# Refining a minibinder against a ribonuclease P protein

Target, the ribonuclease P protein component from Chloroflexota (possibly one domain of it): MEKKFRLRKSKDFLQFRSGRKTYSDQLLRILFRFNCTSFSRVGFSVGKNVGNAVTRNRIKRRLREIVVLSDLLSSFQGDLIIIAKPNSGKSSFDDIRNSLISLVKRI

Starting binder, a 67-residue miniprotein: SADAAYVRALFRKYGVTGYDDDFFRRFVAAYRKLKAAGKTELSDEEFVDLMQEVAFDADEFERVFLN

The predicted pose of the binder on its target:
């Protein structure tokens, strides 16, 4: 995924302090914010409660893959943070994908 | 300590105010591991990465970093 589609710097995350919408299920939480750019961006957060470093890196990779393979950034206009919950660490790729797609439809 | 002072300066620089002593201690410990591996200062992206890695769950990440 090209760097321009990623939330990477502190300012990209700090903007979420205002105007954000939140959606959750048992696997994921997403934070959405309209942006002023011509394209959507995504950031990922996988906390310690999801698992060890190997598990957290695997979940982060799966989320990135789902975003690309599902063309998810075409489904909204804005900035999205995807936050993994503990259950995602022991869930299948397909369950995580279906969760993320379902949550994004609620934007 | 000097490590703690550096981390407080970073939190101030980036406006991070929602932390408690436990989060602060965990962040300093994570920074010290990076420093021991040769990284004495954190770039903007490295600071964000460490914030995301240190947070225990979604509620803590949002409270600490996103207010």
């Amino acid at each position: 995924m090209e760097k321009k589609f990623r939330l990477r710097k502190s300012k990209d995350f700090l903007q979420f302090r205002s105007g954000r919408k939140t959606y959750s299920d048992q696997l994921l939480r997403i934070l959405f914010r309209f942006n002023c750019t011509s394209f959507s961006r995504v950031g990922f957060s996988v906390g310690k409660n999801v698992g060890n470093a190997v598990t957290r890196n695997r979940i982060k990779r799966r989320l990135r893959e789902i975003v690309v393979l599902s063309d998810l950034l075409s489904s909204f206009q804005g900035d999205l943070i995807i936050i993994a919950k503990p259950n995602s660490g022991k869930s299948s790729f397909d369950d995580i994908r279906n969760s993320l797609i379902s949550l994004v439809k609620r934007i | 300590s000097a490590d703690a002072a550096y981390v407080r300066a970073l939190f101030r620089k980036y406006g991070v105010t929602g932390y408690d002593d436990d989060f602060f201690r965990r962040f300093v410990a994570a920074y010290r591991k990076l420093k021991a591996a040769g990284k004495t200062e954190l770039s903007d992206e490295e600071f964000v990465d460490l914030m995301q890695e240190v947070a225990f769950d979604a509620d803590e990440f949002e409270r600490v970093f996103l207010n």

The site combined three kinds of target surface. Nonpolar side chains came from helical F13, L14 and F16 and from L31 and I83 on the strands. Positive charge came from R8, K9, R17, R20, R29, K48 and K60. Backbone groups were available around S10 and from F44 to N49. The binder approached mainly with helices 3 and 4 and the loop between them.

All structures were computed, as was every judgment that a change raised, lowered or preserved binding. Each design was made from, and compared with, the best one so far, called the working design.

## 1. Q52->E

Once Q52->E was made, the predicted interaction was badly undermined. In helix 3, the glutamine had rested against target F13 and hydrogen-bonded to the backbone of F44. Glutamate instead touched target S45, bonded to the V46 backbone and formed a salt bridge with K60, while binder A58 lost contact with target R29. Stripping water from a charged group is costly, and the new salt bridge may not have repaid that cost.

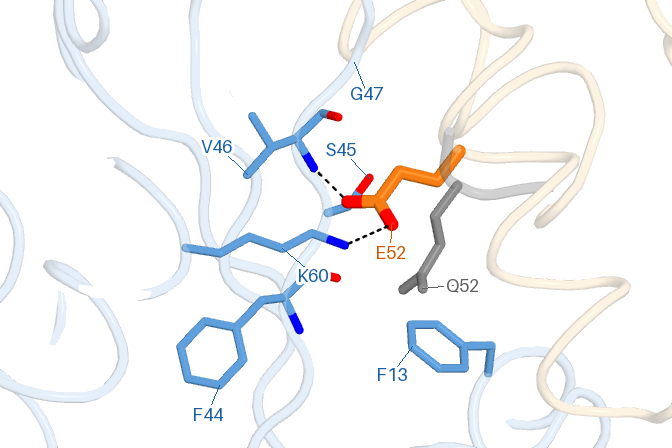
Q52->E near target F13, F44, S45, V46 and K60, with the old side chain gray, the new one orange and target residues blue. Here and below, any dashes link polar atoms that lie close in one sampled model; some don't hold up in repeat predictions, and the text doesn't count them.

## 2. F56->W

For F56->W, the computed change in binding was an increase. This loop residue made backbone-to-backbone hydrogen bonds with target K48 and N49, and its phenyl ring lay against N49. Tryptophan kept those bonds and also covered K48. Lysine has a long hydrocarbon stem, which probably suited the broader ring. This became the working design.

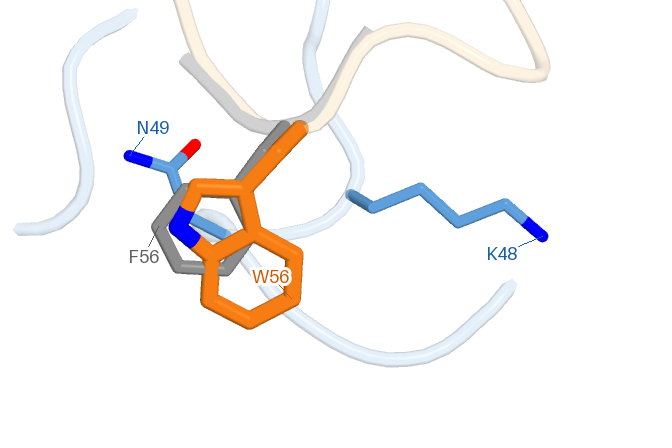
F56->W beside target K48 and N49.

## 3. F65->W

F65->W made predicted binding much weaker. In helix 4, the phenylalanine had nestled against target S10, F13 and L14, with its backbone bonded to R17. The variant could not be placed reliably on the target, so its contacts were unknown. The larger ring may have exceeded the available room.

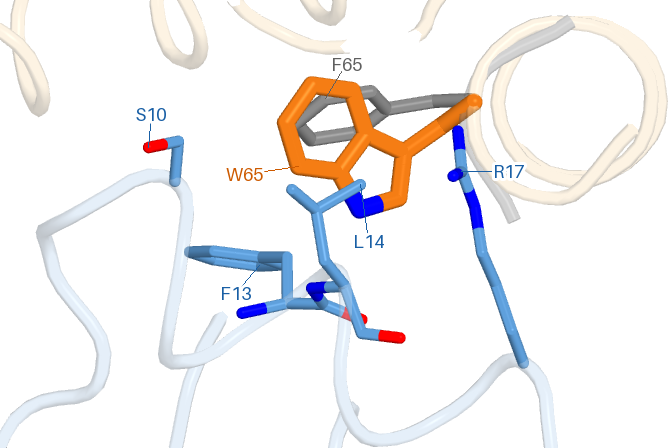
F65->W laid onto the earlier pose, with target S10, F13, L14 and R17.

## 4. A58->P

Under A58->P, the modelled interaction was disfavored. Both alanine and proline, at the start of helix 4, touched target R29 and I83. Elsewhere, binder W56 gained a backbone hydrogen bond to target N49, and binder F65 lost touch with target S10. Proline often fits the first turn of a helix, and these small shifts did not clearly explain the decline.

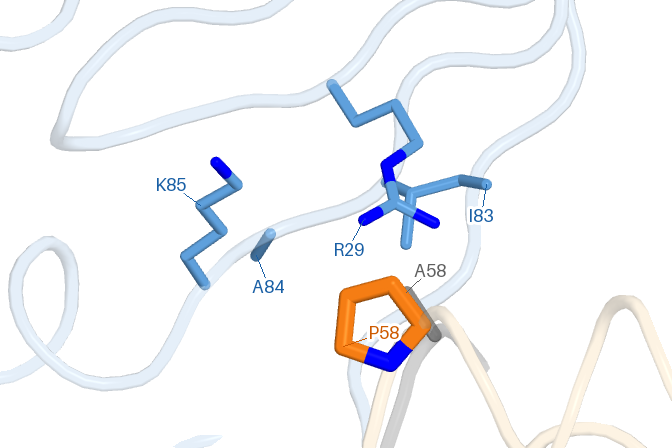
A58->P with target R29, I83, A84 and K85.

## 5. Y14->F + D22->E + D44->F

Our model estimated that Y14->F + D22->E + D44->F greatly diminished binding, and it found no dependable arrangement for the complex. Binder Y14 in helix 1 had touched target S10, while D22 in helix 2 had no lasting contact. Binder D44 in helix 3 had lain against target K9 and S10, hydrogen-bonding to the serine's side chain and backbone. A phenyl ring cannot make those bonds, which made D44->F a plausible cause, although it was not tested alone.

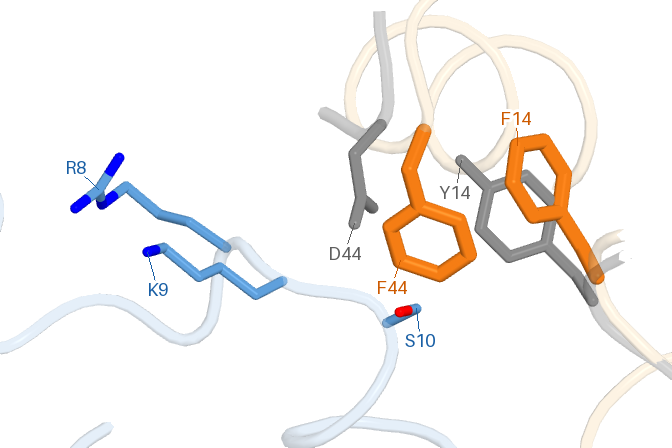
D44->F and Y14->F with target R8, K9 and S10.

## 6. V48->N

With V48->N in place, the predicted interaction was strengthened. Valine in helix 3 had offered only nonpolar contact to target K9, S10 and F13. Asparagine retained that contact and added hydrogen bonds to the R8 backbone and to S10. Its compact amide apparently satisfied polar groups that valine could only cover.

Binder Y14 also gained contacts with target L14 and R17. Binder Q52 lost its bond to target F44, suggesting that this bond was dispensable. The change was carried forward.

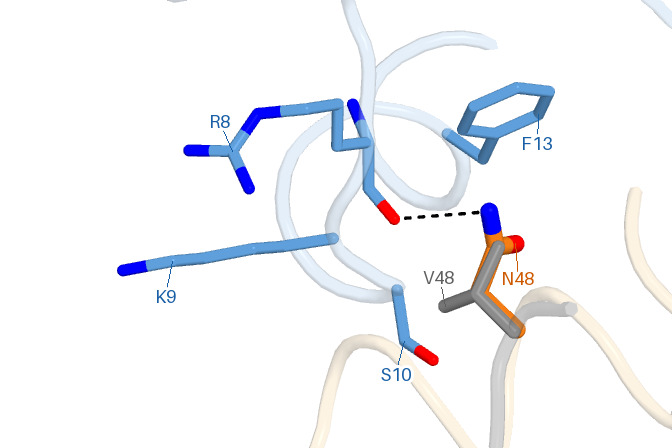
V48->N among target R8, K9, S10 and F13.

## 7. N48->M

For N48->M, the calculation returned a large decrease in binding. Methionine still touched target S10 and F13, but gave up the contact with K9 and the hydrogen bonds to R8 and S10. Binder Q52 regained its bond to target F44, and binder N67 bonded to target R20, without rescuing the design. Together with the valine comparison, this suggested that the position suited a short, polar side chain.

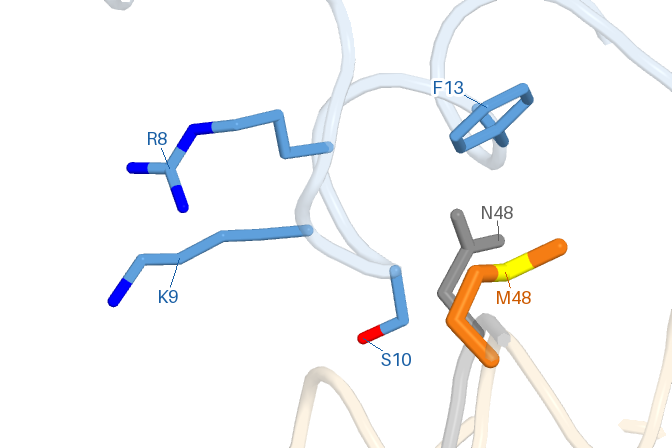
N48->M with target R8, K9, S10 and F13.

## 8. Y14->L + Q52->S + A58->P

Y14->L + Q52->S + A58->P made predicted binding stronger. Leucine at binder position 14 let go of target S10 but kept the contact with the target's own L14 and the backbone bond to R17. The small serine at 52 touched target S45 and no longer reached F13. Proline at 58 met target K85 as well as R29 and I83.

Elsewhere, binder E53 formed a salt bridge with target K60, binder F61 settled against target S45 and I83, and binder D44 lost much of its contact with target S10. Smaller side chains may have let the binder sit more snugly on the strands. No single change could be credited, and proline alone had been unfavorable in design 4. All three entered the working design.

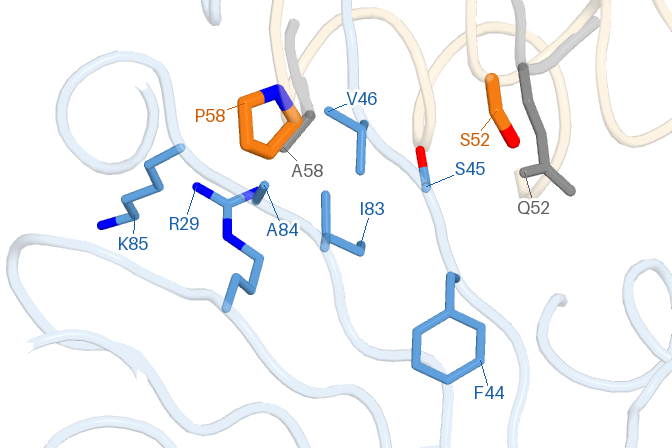
Q52->S and A58->P with target R29, F44 to V46, and I83 to K85.

## 9. L14->F + F61->K + F65->L

Under L14->F + F61->K + F65->L, the computed interaction was strongly disfavored, and no credible bound structure emerged. Binder L14 had touched target L14, while the helix 4 rings of F61 and F65 had covered target S45 and I83, and F13 and L14, respectively. The variant removed both rings and brought a positive charge toward an already positive protein. Either could have hurt, as could the added bulk at binder position 14.

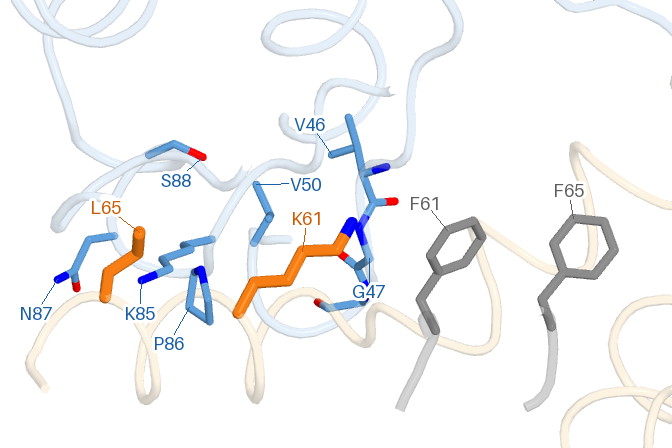
F65->L and F61->K laid onto the earlier pose, with target V46 to K48, V50 and K85 to S88.

## 10. D44->E + P58->E + E62->K

Our model estimated that D44->E + P58->E + E62->K sharply reduced binding, leaving the binder's position uncertain. Binder D44 had bonded to the target S10 backbone, and P58 had rested on target R29, I83 and K85. Binder E62 in helix 4 had formed salt bridges with target R20 and R29 while touching L31 and I83. Reversing its charge would be expected to repel those arginines, though the other changes may have contributed.

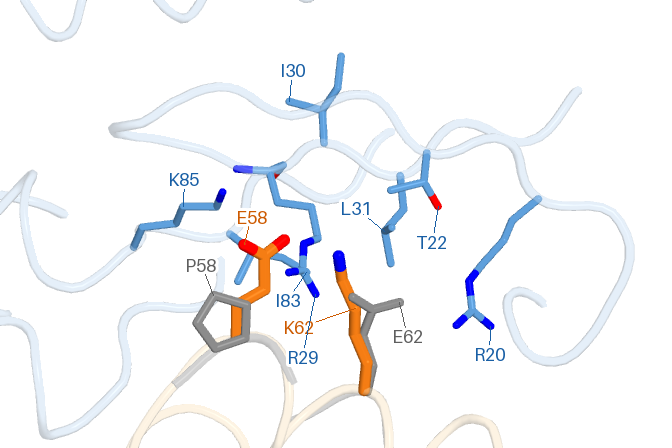
E62->K and P58->E laid onto the earlier pose, with target R20, R29, L31, I83 and K85.

## 11. E53->Q

Once E53->Q was made, predicted binding stayed about level with the working design. The neutral amide lost the salt bridge to target K60 and only grazed V46, G47 and K48. Binder D49, a turn away along helix 3, paired with K60 instead, which may have compensated. The working design kept E53.

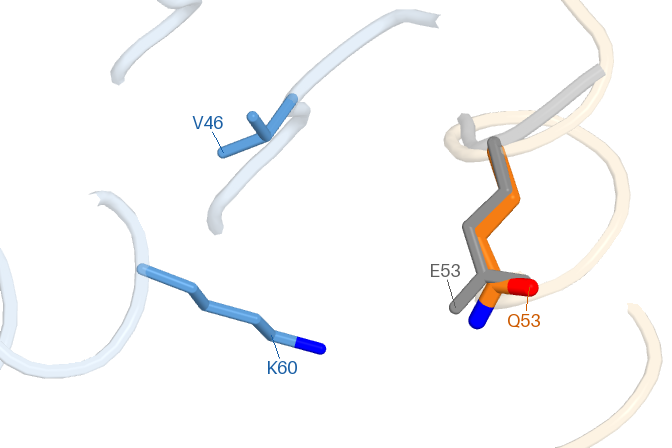
E53->Q near target V46 and K60.

## 12. N67->Q

For N67->Q, the computed effect on binding was essentially none. The binder's last residue hydrogen-bonded to target R17 through its backbone in both versions, so a slightly longer side chain probably had little to alter. N67 was retained.

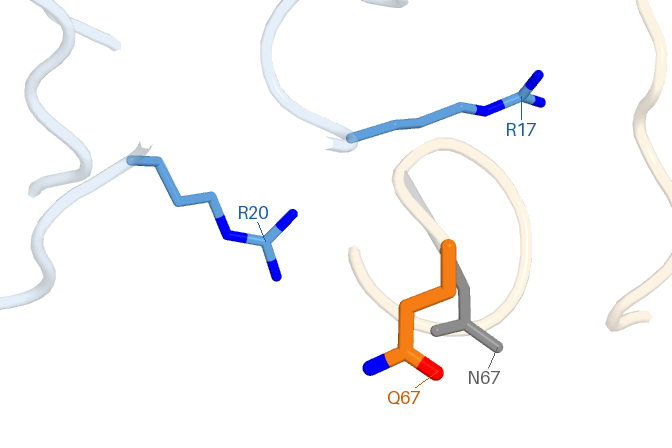
N67->Q near target R17 and R20.

## 13. D57->E

D57->E made modelled binding much weaker. Both acids, in the loop before helix 4, only brushed target N49. However, binder W56 lost its backbone bond with target N49, and binder P58 came away from target R29 and I83. New contacts by binder L14, E53 and E62 did not offset this.

Aspartate just before a helix often caps it by bonding to exposed backbone NH groups, a job glutamate does less well. D57 may therefore have held its neighbors in position.

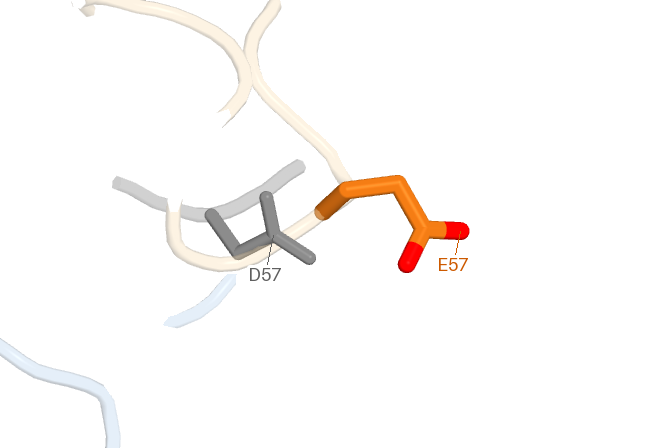
D57->E with the old binder laid onto the new pose and no target residue close enough to be drawn.

## 14. L66->M

Under L66->M, the predicted interaction was disfavored. In the binder's tail, leucine had rested on target F13 and F16, with a backbone bond to R20. Methionine kept these contacts and reached L31, but binder E62 lost contact with target I83. The extra reach brought no benefit, perhaps because a flexible chain costs more to fix in place than branched leucine.

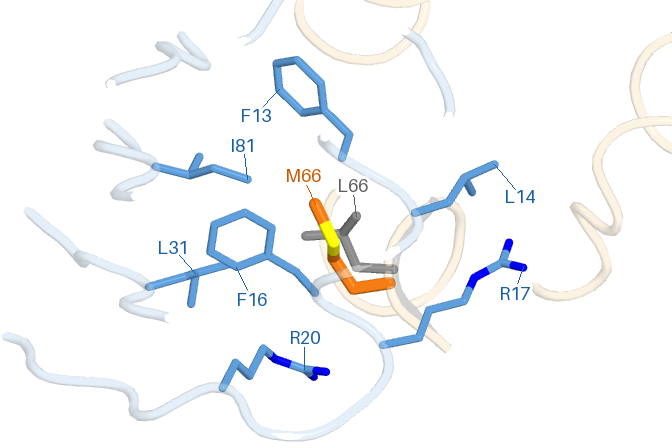
L66->M with target F13, F16, R20, L31 and neighboring residues.

## 15. N48->V + W56->D + L66->M

Our model estimated that N48->V + W56->D + L66->M diminished binding. Valine gave up the hydrogen bonds to target R8, K9 and S10. Aspartate replaced the ring's contact with target K48 and N49 with a salt bridge to K48, and methionine again reached target L31.

Binder R26 also came close to the like-charged target K48, and binder E53 lost its pairing with target K60. Valine and methionine had each fared worse in single comparisons, so the aspartate's own effect remained unclear.

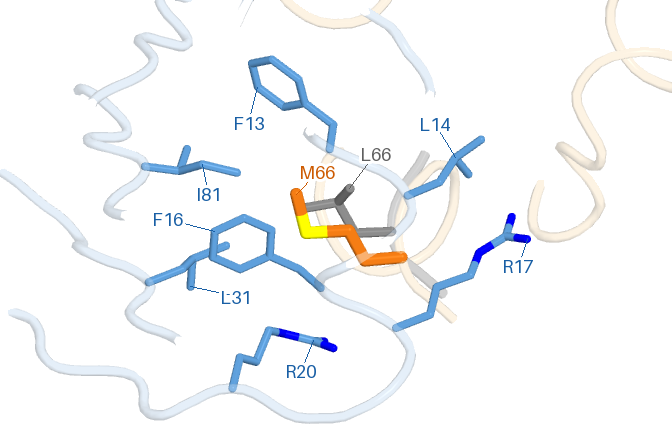
L66->M, one of this design's changes, with target F13, F16, R20 and L31.

## 16. A55->M + L66->Y + N67->F

Once A55->M + L66->Y + N67->F was introduced, the predicted interaction was severely undermined, and the binder could not be positioned with confidence. Binder A55, in the loop after helix 3, had paired its backbone with that of target K48. Binder L66 had covered target F13 and F16, and N67 had bonded to target R17. All three replacements were bulkier, so crowding was plausible, but its source could not be identified.

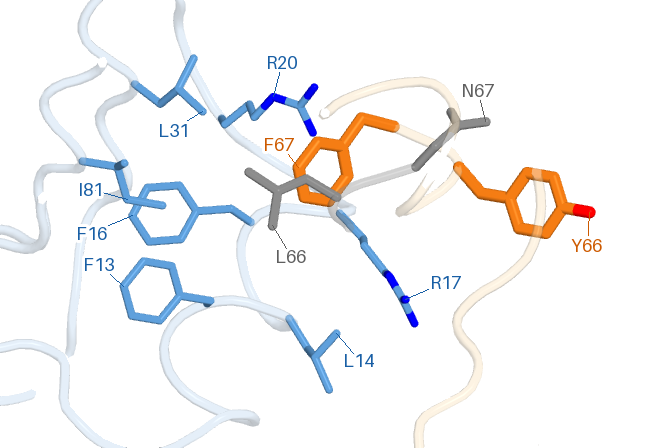
L66->Y and N67->F laid onto the earlier pose, with target F13, F16, R17, R20 and L31.

## 17. F65->L

For F65->L, the computed result was a decrease in binding. Leucine kept the contact with target L14 and the backbone bond to R17, but no longer reached F13. Binder L66 also left target F13, moving against R17 and R20. With tryptophan unfavorable too, phenylalanine appeared to offer the best-fitting size and shape of the three.

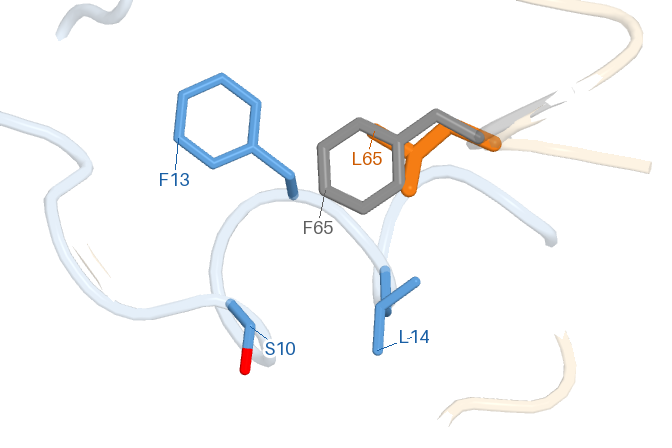
F65->L with target S10, F13 and L14.

## What the predictions favored

The best overall was design 8, which carried Y14->L, V48->N, Q52->S, F56->W and A58->P. Its interface was modelled confidently, and its predicted binding was far better than that of the starting binder.

Final sequence: SADAAYVRALFRKLGVTGYDDDFFRRFVAAYRKLKAAGKTELSDEEFNDLMSEVAWDPDEFERVFLN

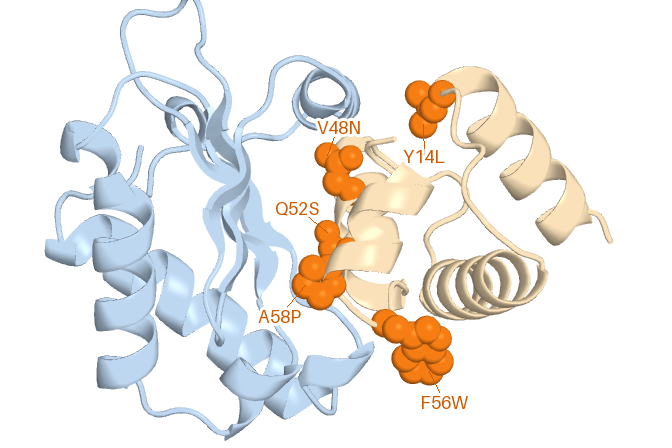
The final complex, with the target pale blue, the binder pale orange and side chains that differ from the start shown as orange spheres.

The predictions favored closely fitted nonpolar groups over target F13, L14 and F16, with phenylalanine at binder position 65 and leucine at 66. They also favored a short amide at binder 48 to bond with target R8 to S10, and a broad ring at binder 56 over target K48 and N49. Aspartate at binder 57 mattered despite scarcely touching the target, probably by shaping the loop. Binder L14, S52 and P58 were supported only as a set.

Binder F61 covered target S45 and I83, and binder D44 lay against target K9 and S10. Among the other acids, binder E45 paired with target R8, D59 with R29, and E62 with R20 and R29. These residues were retained throughout, though none was tested alone. Binder positions 53 and 67 tolerated glutamine.

The predictions argued against glutamate at binder 52 or 57, methionine at 48 or 66, and either tryptophan or leucine at 65. Less certainly, they argued against lysine at 61 or 62, a ring at 44, and added bulk in the tail. Even on this positively charged target, a new salt bridge did not ensure better predicted binding, and the gains appeared to come from side chains that matched their surroundings in size and polarity.